# Fitting a nanobody to an archaeal DUF2383 protein

The surface this nanobody covers is helical, with leucine, isoleucine, valine and methionine side chains lying among acidic and basic ones. It belongs to a DUF2383 domain-containing protein from Archaea.

Target sequence: MALVLRTTSQIISHHAELERRSAEEYRALAERHPGHMDVFNRLADENNRHMARVERAYRFGVTDAYEVGITSTQLDPGDYALAGFSGESLEEDVATALRNEETVIRFCLDAAKTSGELLPDLPDTFDYLVKRKMKRVELLRSLT

Starting nanobody: EVQLVESGGGLVQAGGSLRLSCVASGINLGNKLMAWYRQPPGNERDWVATIYQDVTGYADSVKGRFTVSRDNAKNTLYLQMNSLEPEDTATYYCWDVSNVIWGQGTLVTVSS

Backbone model:
């Protein structure tokens, strides 16, 4: 059983894992749905940029004291599990992608609230990601 | 069947306020990530606000002026819009982010 996320470093690491897995899934969707390959590959590229942006913001803001601090609210990775893709149709895969975008948005919102206790500048980075991911939701919805 | 019904739109003067409502049926809003979007005349839909439990997010253009909230007992999502500007004129939609279902929207017109 994975432990709950108690430190900002653990939160940032889990965010990176979600973005990495999401990027891998979008690359697979691009291969499965070649008529939309450019859209899915762009989404995957943006996942990598989001991962890098959060990691950069963390490195810029972290101090030794804040790195070991424990947040008052702990996040359970199990609450943010990404759903698997059926591959039966574009419509079903888009619906799954929308649920997964929701999951990552929920994580970013919870991370912004929780990480602000220790690194006050980090919430702005997560808020930026949420704005971008809401545009990704609109793009995905437009495919079906 | 899931339905989202927006209401509360209308004509208002700049600087005024409106509260929009979104009543849900067929789903329980309590644990859903919900969003407000708006579509200005002749333009694409833009994200306005998001709420998940008690955590909220806002587009820069409305931050400080708009407040999203939820009443789980009434299964209703709200958007309180203050200090309205003509640029806020749009059809407003509430939306369950994980689904592809949204309502007809409610028109807000802000006169100068």
């Amino acid at each position: 059983m994975a432990l709950v996320l108690r430190t900002t470093s653990q939160i940032i690491s889990h965010h990176a894992e979600l973005e990495r897995r999401s990027a891998e899934e979008y690359r697979a969707l691009a291969e499965r749905h070649p008529g939309h390959m450019d859209v899915f590959n762009r989404l995957a590229d943006e996942n990598n940029r989001h991962m890098a942006r959060v990691e950069r913001a963390y490195r810029f803001g972290v101090t030794d004291a804040y790195e070991v601090g424990i947040t008052s609210t702990q996040l359970d990775p199990g609450d943010y599990a990404l759903a698997g893709f059926s591959g039966e149709s574009l419509e079903e895969d888009v619906a799954t992608a929308l649920r997964n975008e929701e999951t990552v948005i929920r994580f970013c919102l919870d991370a912004a609230k929780t990480s602000g206790e220790l690194l006050p500048d980090l919430p702005d980075t997560f808020d930026y990601l949420v704005k971008r991911k809401m545009k990704r939701v609109e793009l995905l919805r437009s495919l079906t | 069947e899931v339905q989202l019904v927006e209401s509360g739109g209308g004509l208002v003067q700049a600087g005024g306020s409106l509260r929009l409502s979104c009543v849900a049926s067929g789903i329980n809003l309590g644990n859903k990530l919900m969003a407000w979007y708006r579509q200005p005349p002749g333009n694409e839909r833009d994200w306005v606000a998001t709420i998940y439990q008690d955590v909220t997010g806002y587009a820069d253009s409305v931050k400080g002026r708009f407040t999203v909230s939820r009443d789980n007992a009434k299964n209703t999502l709200y958007l309180q819009m203050n200090s309205l500007e003509p640029e806020d004129t749009a059809t407003y939609y509430c939306w369950d982010v994980s689904n592809v279902i949204w309502g007809q929207g409610t028109l807000v017109t802000v006169s100068s």

All structures and changes in binding are computed, and none has been checked by experiment. Numbering runs sequentially along each chain, not by an antibody scheme. Every mutation is in the nanobody, and each candidate is built on and compared with the reference, the best design so far.

## Candidate 1: S98D

S98, in CDR3, rests against target R99. Claim: S98D is a better predicted binder than the starting design. Agree or disagree?

Prediction: Disagree; it binds far worse. No reliable pose emerges. Aspartate might pair with arginine, but it may also add repulsion near target E102, which already lies close to binder D96.

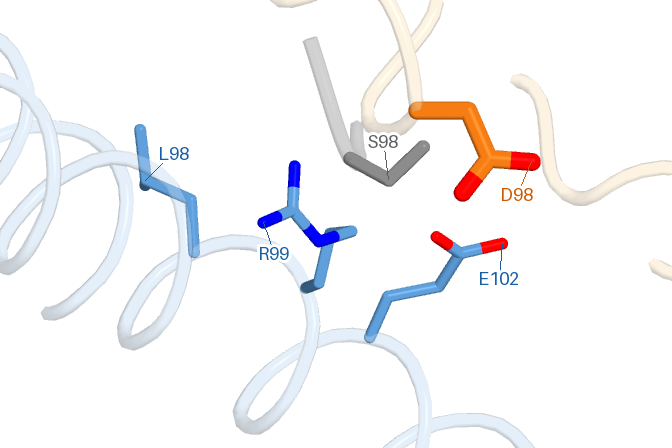
S98D beside target L98, R99 and E102, with the old side chain gray, the new one orange and target residues blue. Dashes in these pictures mark polar contacts in a single prediction; the description keeps to bonds found in a majority of the models.

## Candidate 2: T50D and V100I

T50, in CDR2, grazes target L109 and M134, while V100, in CDR3, just reaches target L98 and R141. Is T50D with V100I expected to improve on the reference?

Prediction: No, a large step backward. The nanobody cannot be placed with confidence. A carboxylate beside nonpolar residues is a plausible cost, though neither mutation is tested alone.

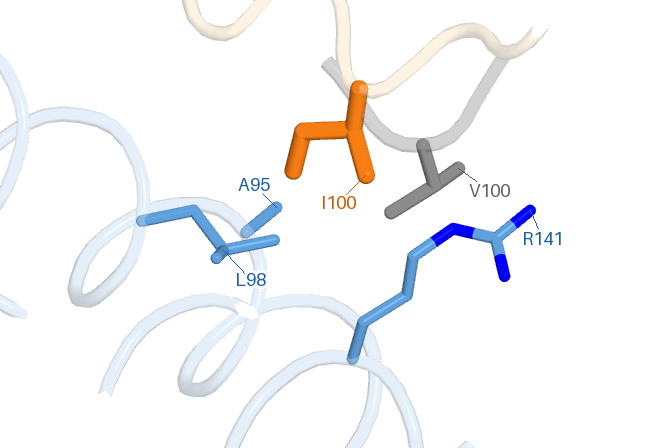
V100I, overlaid on the earlier pose, near target A95, L98 and R141.

## Candidate 3: Y52R and W95M

Y52, in CDR2, lies against target R106, and W95, in CDR3, covers target V137, E138 and R141. With Y52R and W95M, would predicted binding suffer?

Prediction: Yes, severely. The pose becomes uncertain. Losing two aromatic surfaces could be responsible, as could placing a positive charge beside target R106.

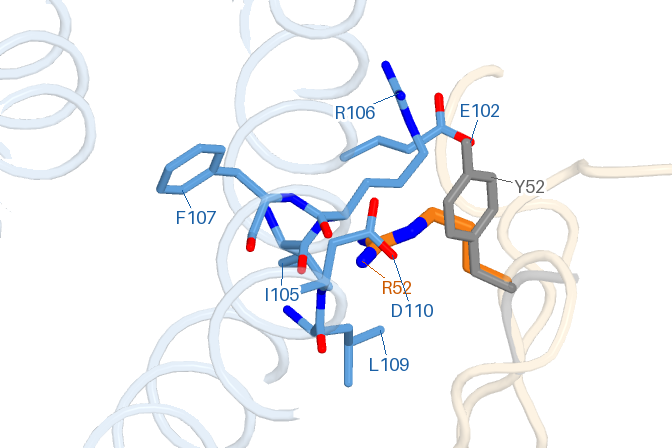
Y52R, overlaid on the earlier pose, near target R106, L109 and D110.

## Candidate 4: W95F

W95 still spans target V137, E138 and R141. Claim: W95F is a better predicted binder than the reference. Agree or disagree?

Prediction: Agree, it binds better and becomes the reference. F95 touches only target V137. Elsewhere, binder K63 gains a salt bridge to target D124, and binder L33 loses its backbone hydrogen bond to target E102. The smaller ring may let the nanobody settle differently, but its own contacts do not explain the gain.

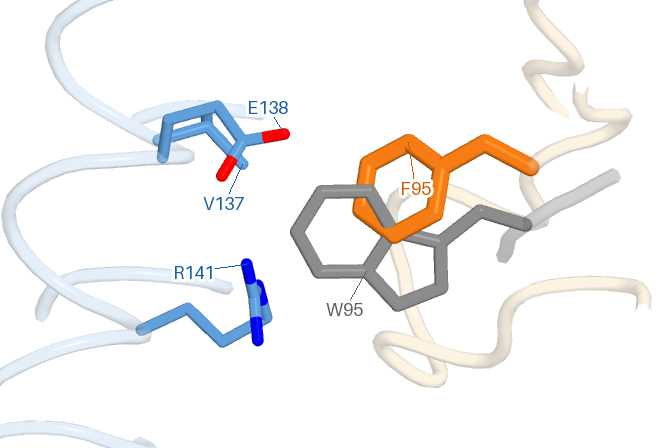
W95F beside target V137, E138 and R141.

## Candidate 5: Y52D and S98D

Y52 now meets target R106 and D110, and S98 hydrogen-bonds to target E102. Is Y52D with S98D predicted to be an improvement?

Prediction: No, a major setback. No dependable pose is found. Each aspartate would face an acidic target residue, so repulsion at either site is a likely cause.

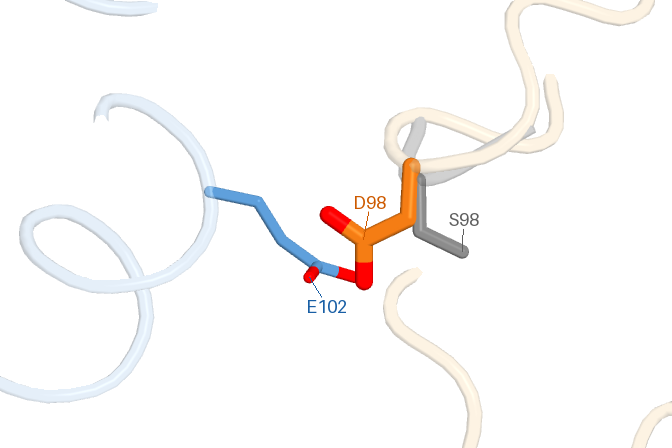
S98D, overlaid on the earlier pose, beside target E102.

## Candidate 6: L33F, Y52N and S98G

L33, in CDR1, contacts target E102 and I105; Y52 contacts target R106 and D110; S98 hydrogen-bonds to target E102. Would L33F, Y52N and S98G together harm predicted binding?

Prediction: Yes, greatly. The complex has no trustworthy arrangement. Crowding at 33, lost ring packing at 52 and a missing hydroxyl at 98 could each contribute.

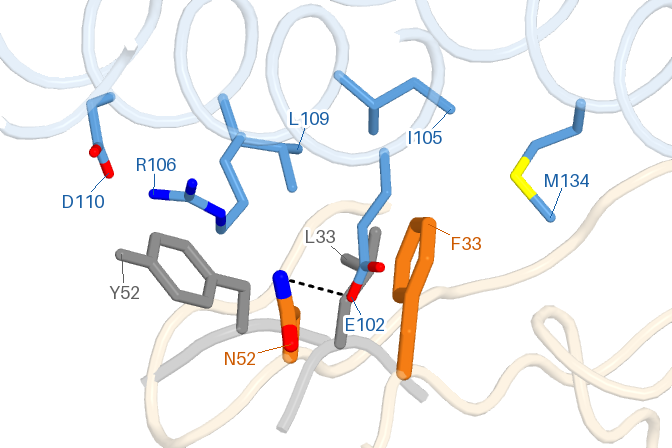
L33F and Y52N near target E102, I105, R106 and D110.

## Candidate 7: S98T

S98 sits against target E102 and hydrogen-bonds to it. Claim: S98T is a better predicted binder than the reference. Agree or disagree?

Prediction: Disagree; it binds far worse, with no convincing pose. Threonine keeps the hydroxyl but branches next to the backbone, which may disturb the loop or misdirect the hydrogen bond.

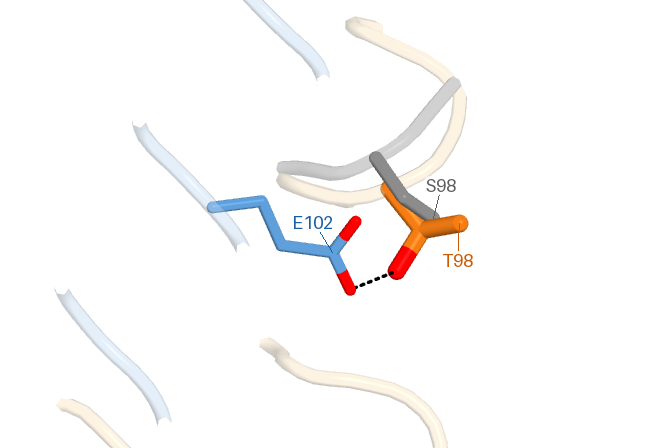
S98T beside target E102.

## Candidate 8: V55G and V100R

V55, in CDR2, touches target L109 and K113, and V100 touches target L98 and R141. Is V55G with V100R expected to surpass the reference?

Prediction: No, a step backward. The new contacts cannot be read reliably. Glycine gives up side-chain packing and arginine may repel target R141, so either could matter.

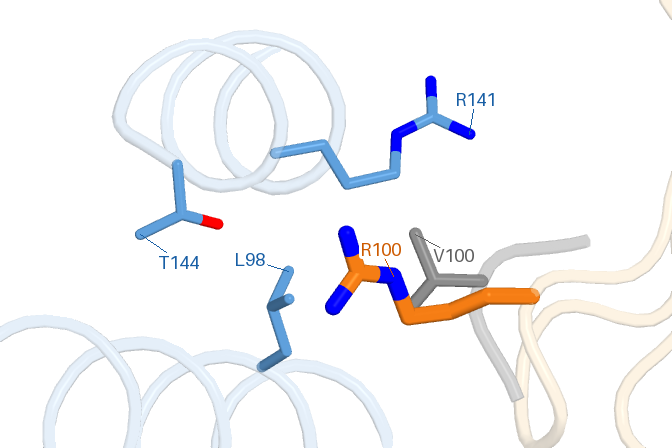
V100R near target L98, R141 and T144.

## Candidate 9: Y52R, G57A and V97R

Y52 rests on target R106 and D110, and G57, also in CDR2, skims target L109. V97, in CDR3, meets target E102 and M134. With Y52R, G57A and V97R, would predicted binding suffer?

Prediction: Yes, badly. Placement on the target is uncertain. Two long, charged side chains may be hard to accommodate, and the alanine's effect cannot be separated from theirs.

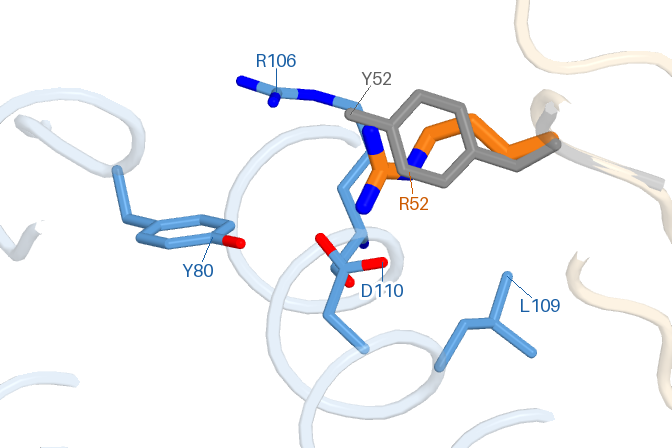
Y52R, overlaid on the earlier pose, near target R106, L109 and D110.

## Candidate 10: V97H

V97 lies against target E102 and M134. Claim: V97H is a better predicted binder than the reference. Agree or disagree?

Prediction: Disagree; it binds far worse and lacks a reliable pose. Histidine, like arginine, is larger and more polar than valine, suggesting that this site suits a compact nonpolar residue.

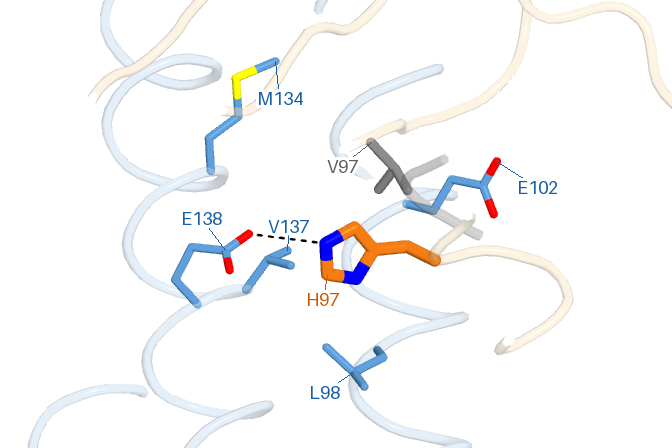
V97H among target L98, E102, M134, V137 and E138.

## Candidate 11: D54W

D54, in CDR2, forms a salt bridge with target K113. Is D54W predicted to be an improvement?

Prediction: No, a step backward. W54 only brushes target K113. The mutation appears to surrender a charge pair for very little packing.

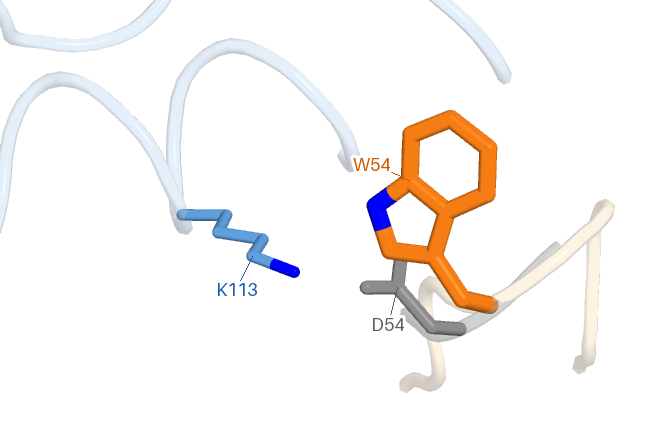
D54W beside target K113.

## Candidate 12: Y52W and G57V

Y52 contacts target R106 and D110, while G57 hardly reaches target L109. If Y52W and G57V were made, would predicted binding suffer?

Prediction: No, it would improve greatly, and both mutations join W95F in the reference. W52 covers target R106, L109 and D110, hydrogen-bonding to the last, while V57 reaches target D127 and K131. Binder D60 gains a salt bridge to target K131. Binder K63 moves close to that like charge and loses its bridges to target D124 and D127. Broader CDR2 packing probably outweighs these costs, though this candidate cannot divide the credit.

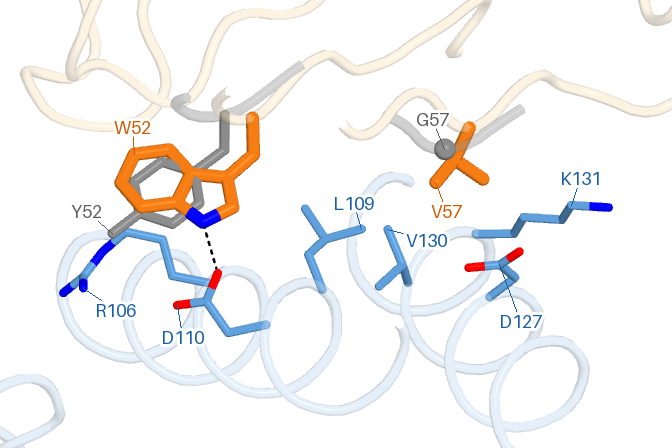
Y52W and G57V with target R106, L109, D110, D127, V130 and K131.

## Candidate 13: V55T and V100M

V55 now rests on target K113, and V100 on target L98. Claim: V55T with V100M gives a better predicted binder. Agree or disagree?

Prediction: Disagree; it is about equal, and the reference stays. T55 touches target L109 instead, and M100 still meets target L98. The pair seems to exchange modest contacts for comparable ones.

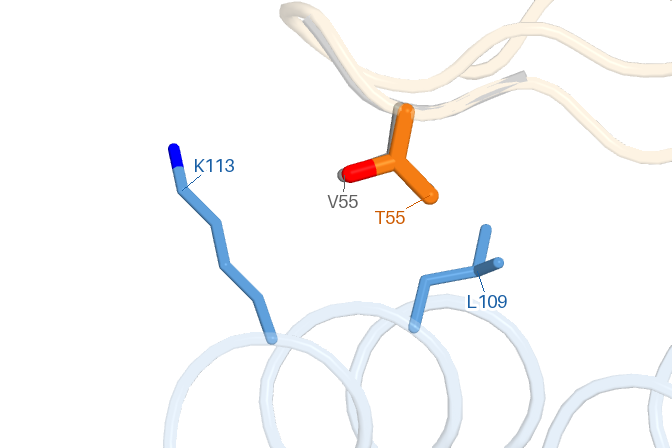
V55T near target L109 and K113.

## Candidate 14: W52Y, V57L and F95W

W52 covers target R106, L109 and D110; V57 meets target D127 and K131; F95 touches target V137. Are W52Y, V57L and F95W together expected to improve on the reference?

Prediction: Yes, an improvement, and this becomes the reference. Y52 keeps the tryptophan's contacts, including the hydrogen bond. L57 adds target V130, and W95 spans target L98, V137 and R141. Binder V97 also gains target M134 and V137.

Positions 52 and 95 are back to their original residues, leaving G57L as the only difference from the start. Leucine may seat the nanobody so that both aromatics fit better, which would make the earlier benefit of W95F dependent on context.

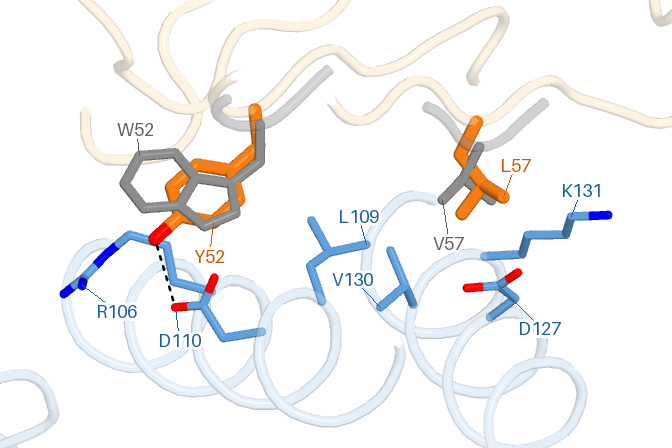
W52Y and V57L with target R106, L109, D110, D127, V130 and K131.

## Candidate 15: L57Y and S98Y

L57 lies against target D127, V130 and K131, and S98 against target R99 and E102. With L57Y and S98Y, would predicted binding suffer?

Prediction: Yes, it would. Y57 hydrogen-bonds to target D127 and trades target K131 for L109, while Y98 adds a backbone hydrogen bond to target R99. Binder V97 loses target M134. The bulky rings may shift the fit, but the contacts do not clearly explain the decline.

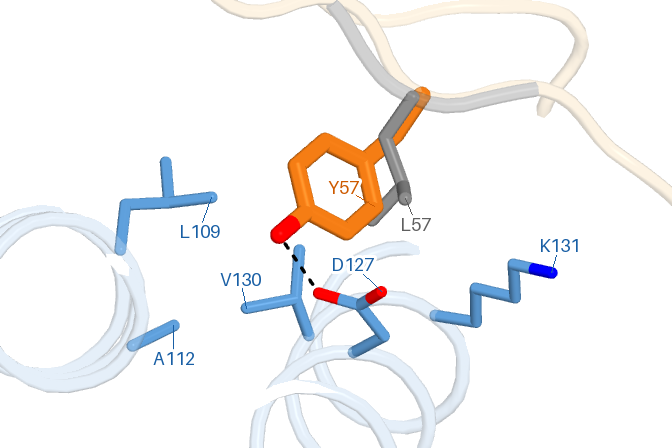
L57Y near target L109, D127, V130 and K131.

## Candidate 16: Y52F and L57A

Y52 rests on target R106 and L109 and hydrogen-bonds to target D110; L57 covers target D127, V130 and K131. Claim: Y52F with L57A gives a better predicted binder. Agree or disagree?

Prediction: Disagree; it binds far worse. F52 retains only target R106, and A57 scarcely reaches target L109 and V130. Losing the hydroxyl, the leucine's reach or both probably loosens CDR2.

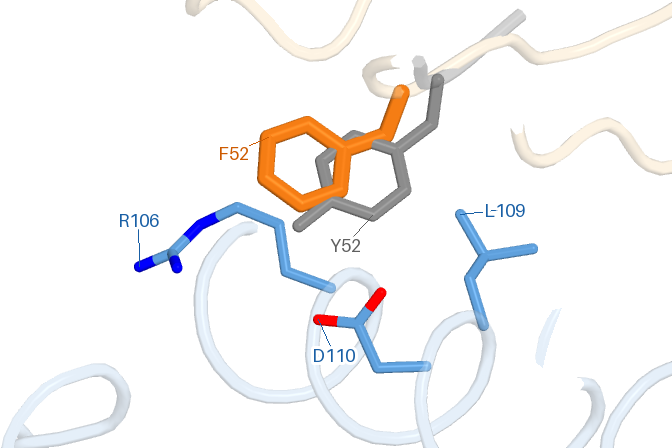
Y52F beside target R106, L109 and D110.

## Candidate 17: L33Y

L33 nestles among target E102, I105 and M134. Is L33Y predicted to be an improvement?

Prediction: No, a large step backward. No credible pose results. A rigid ring may be too bulky here, consistent with the earlier candidate containing L33F.

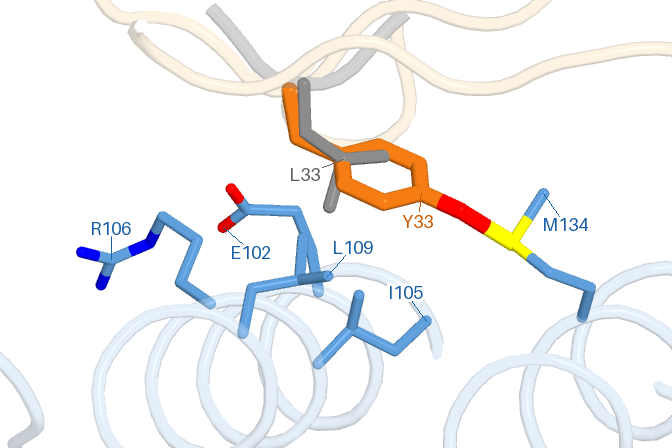
L33Y among target E102, I105, R106, L109 and M134.

## What this target wants from a binder

The best design is candidate 14: EVQLVESGGGLVQAGGSLRLSCVASGINLGNKLMAWYRQPPGNERDWVATIYQDVTLYADSVKGRFTVSRDNAKNTLYLQMNSLEPEDTATYYCWDVSNVIWGQGTLVTVSS

It is predicted to bind far better than the start, and G57L is its only net mutation.

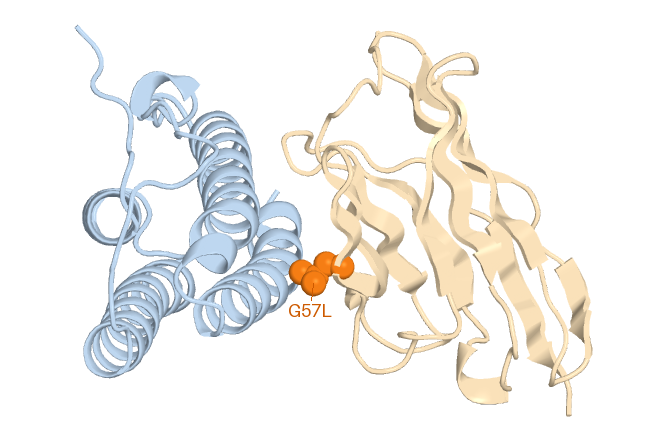
The final complex, with the target pale blue, the binder pale orange and the changed side chain, L57, as orange spheres.

In CDR2, the predictions favor a medium-sized aliphatic residue at 57, with leucine reaching target D127, V130 and K131. They favor an aromatic hydrogen-bond donor at 52, tyrosine or tryptophan, facing target R106, L109 and D110, and aspartate at 54 opposite target K113.

Around target E102 and M134, they favor keeping the binder's nonpolar L33 and V97 and its small S98. Position 95 suits an aromatic against target V137, with the preferred ring apparently depending on context. The framework, never mutated here, also contributes: binder Y37 and W47 meet target M134, and binder D46 and D60 pair with target K135 and K131, respectively.

The predictions disfavor aspartate or threonine at 98, histidine at 97, tyrosine at 33 and tryptophan at 54. Charged residues at 52 and alanine or tyrosine at 57 also look unfavorable, though that evidence comes only from combined mutations.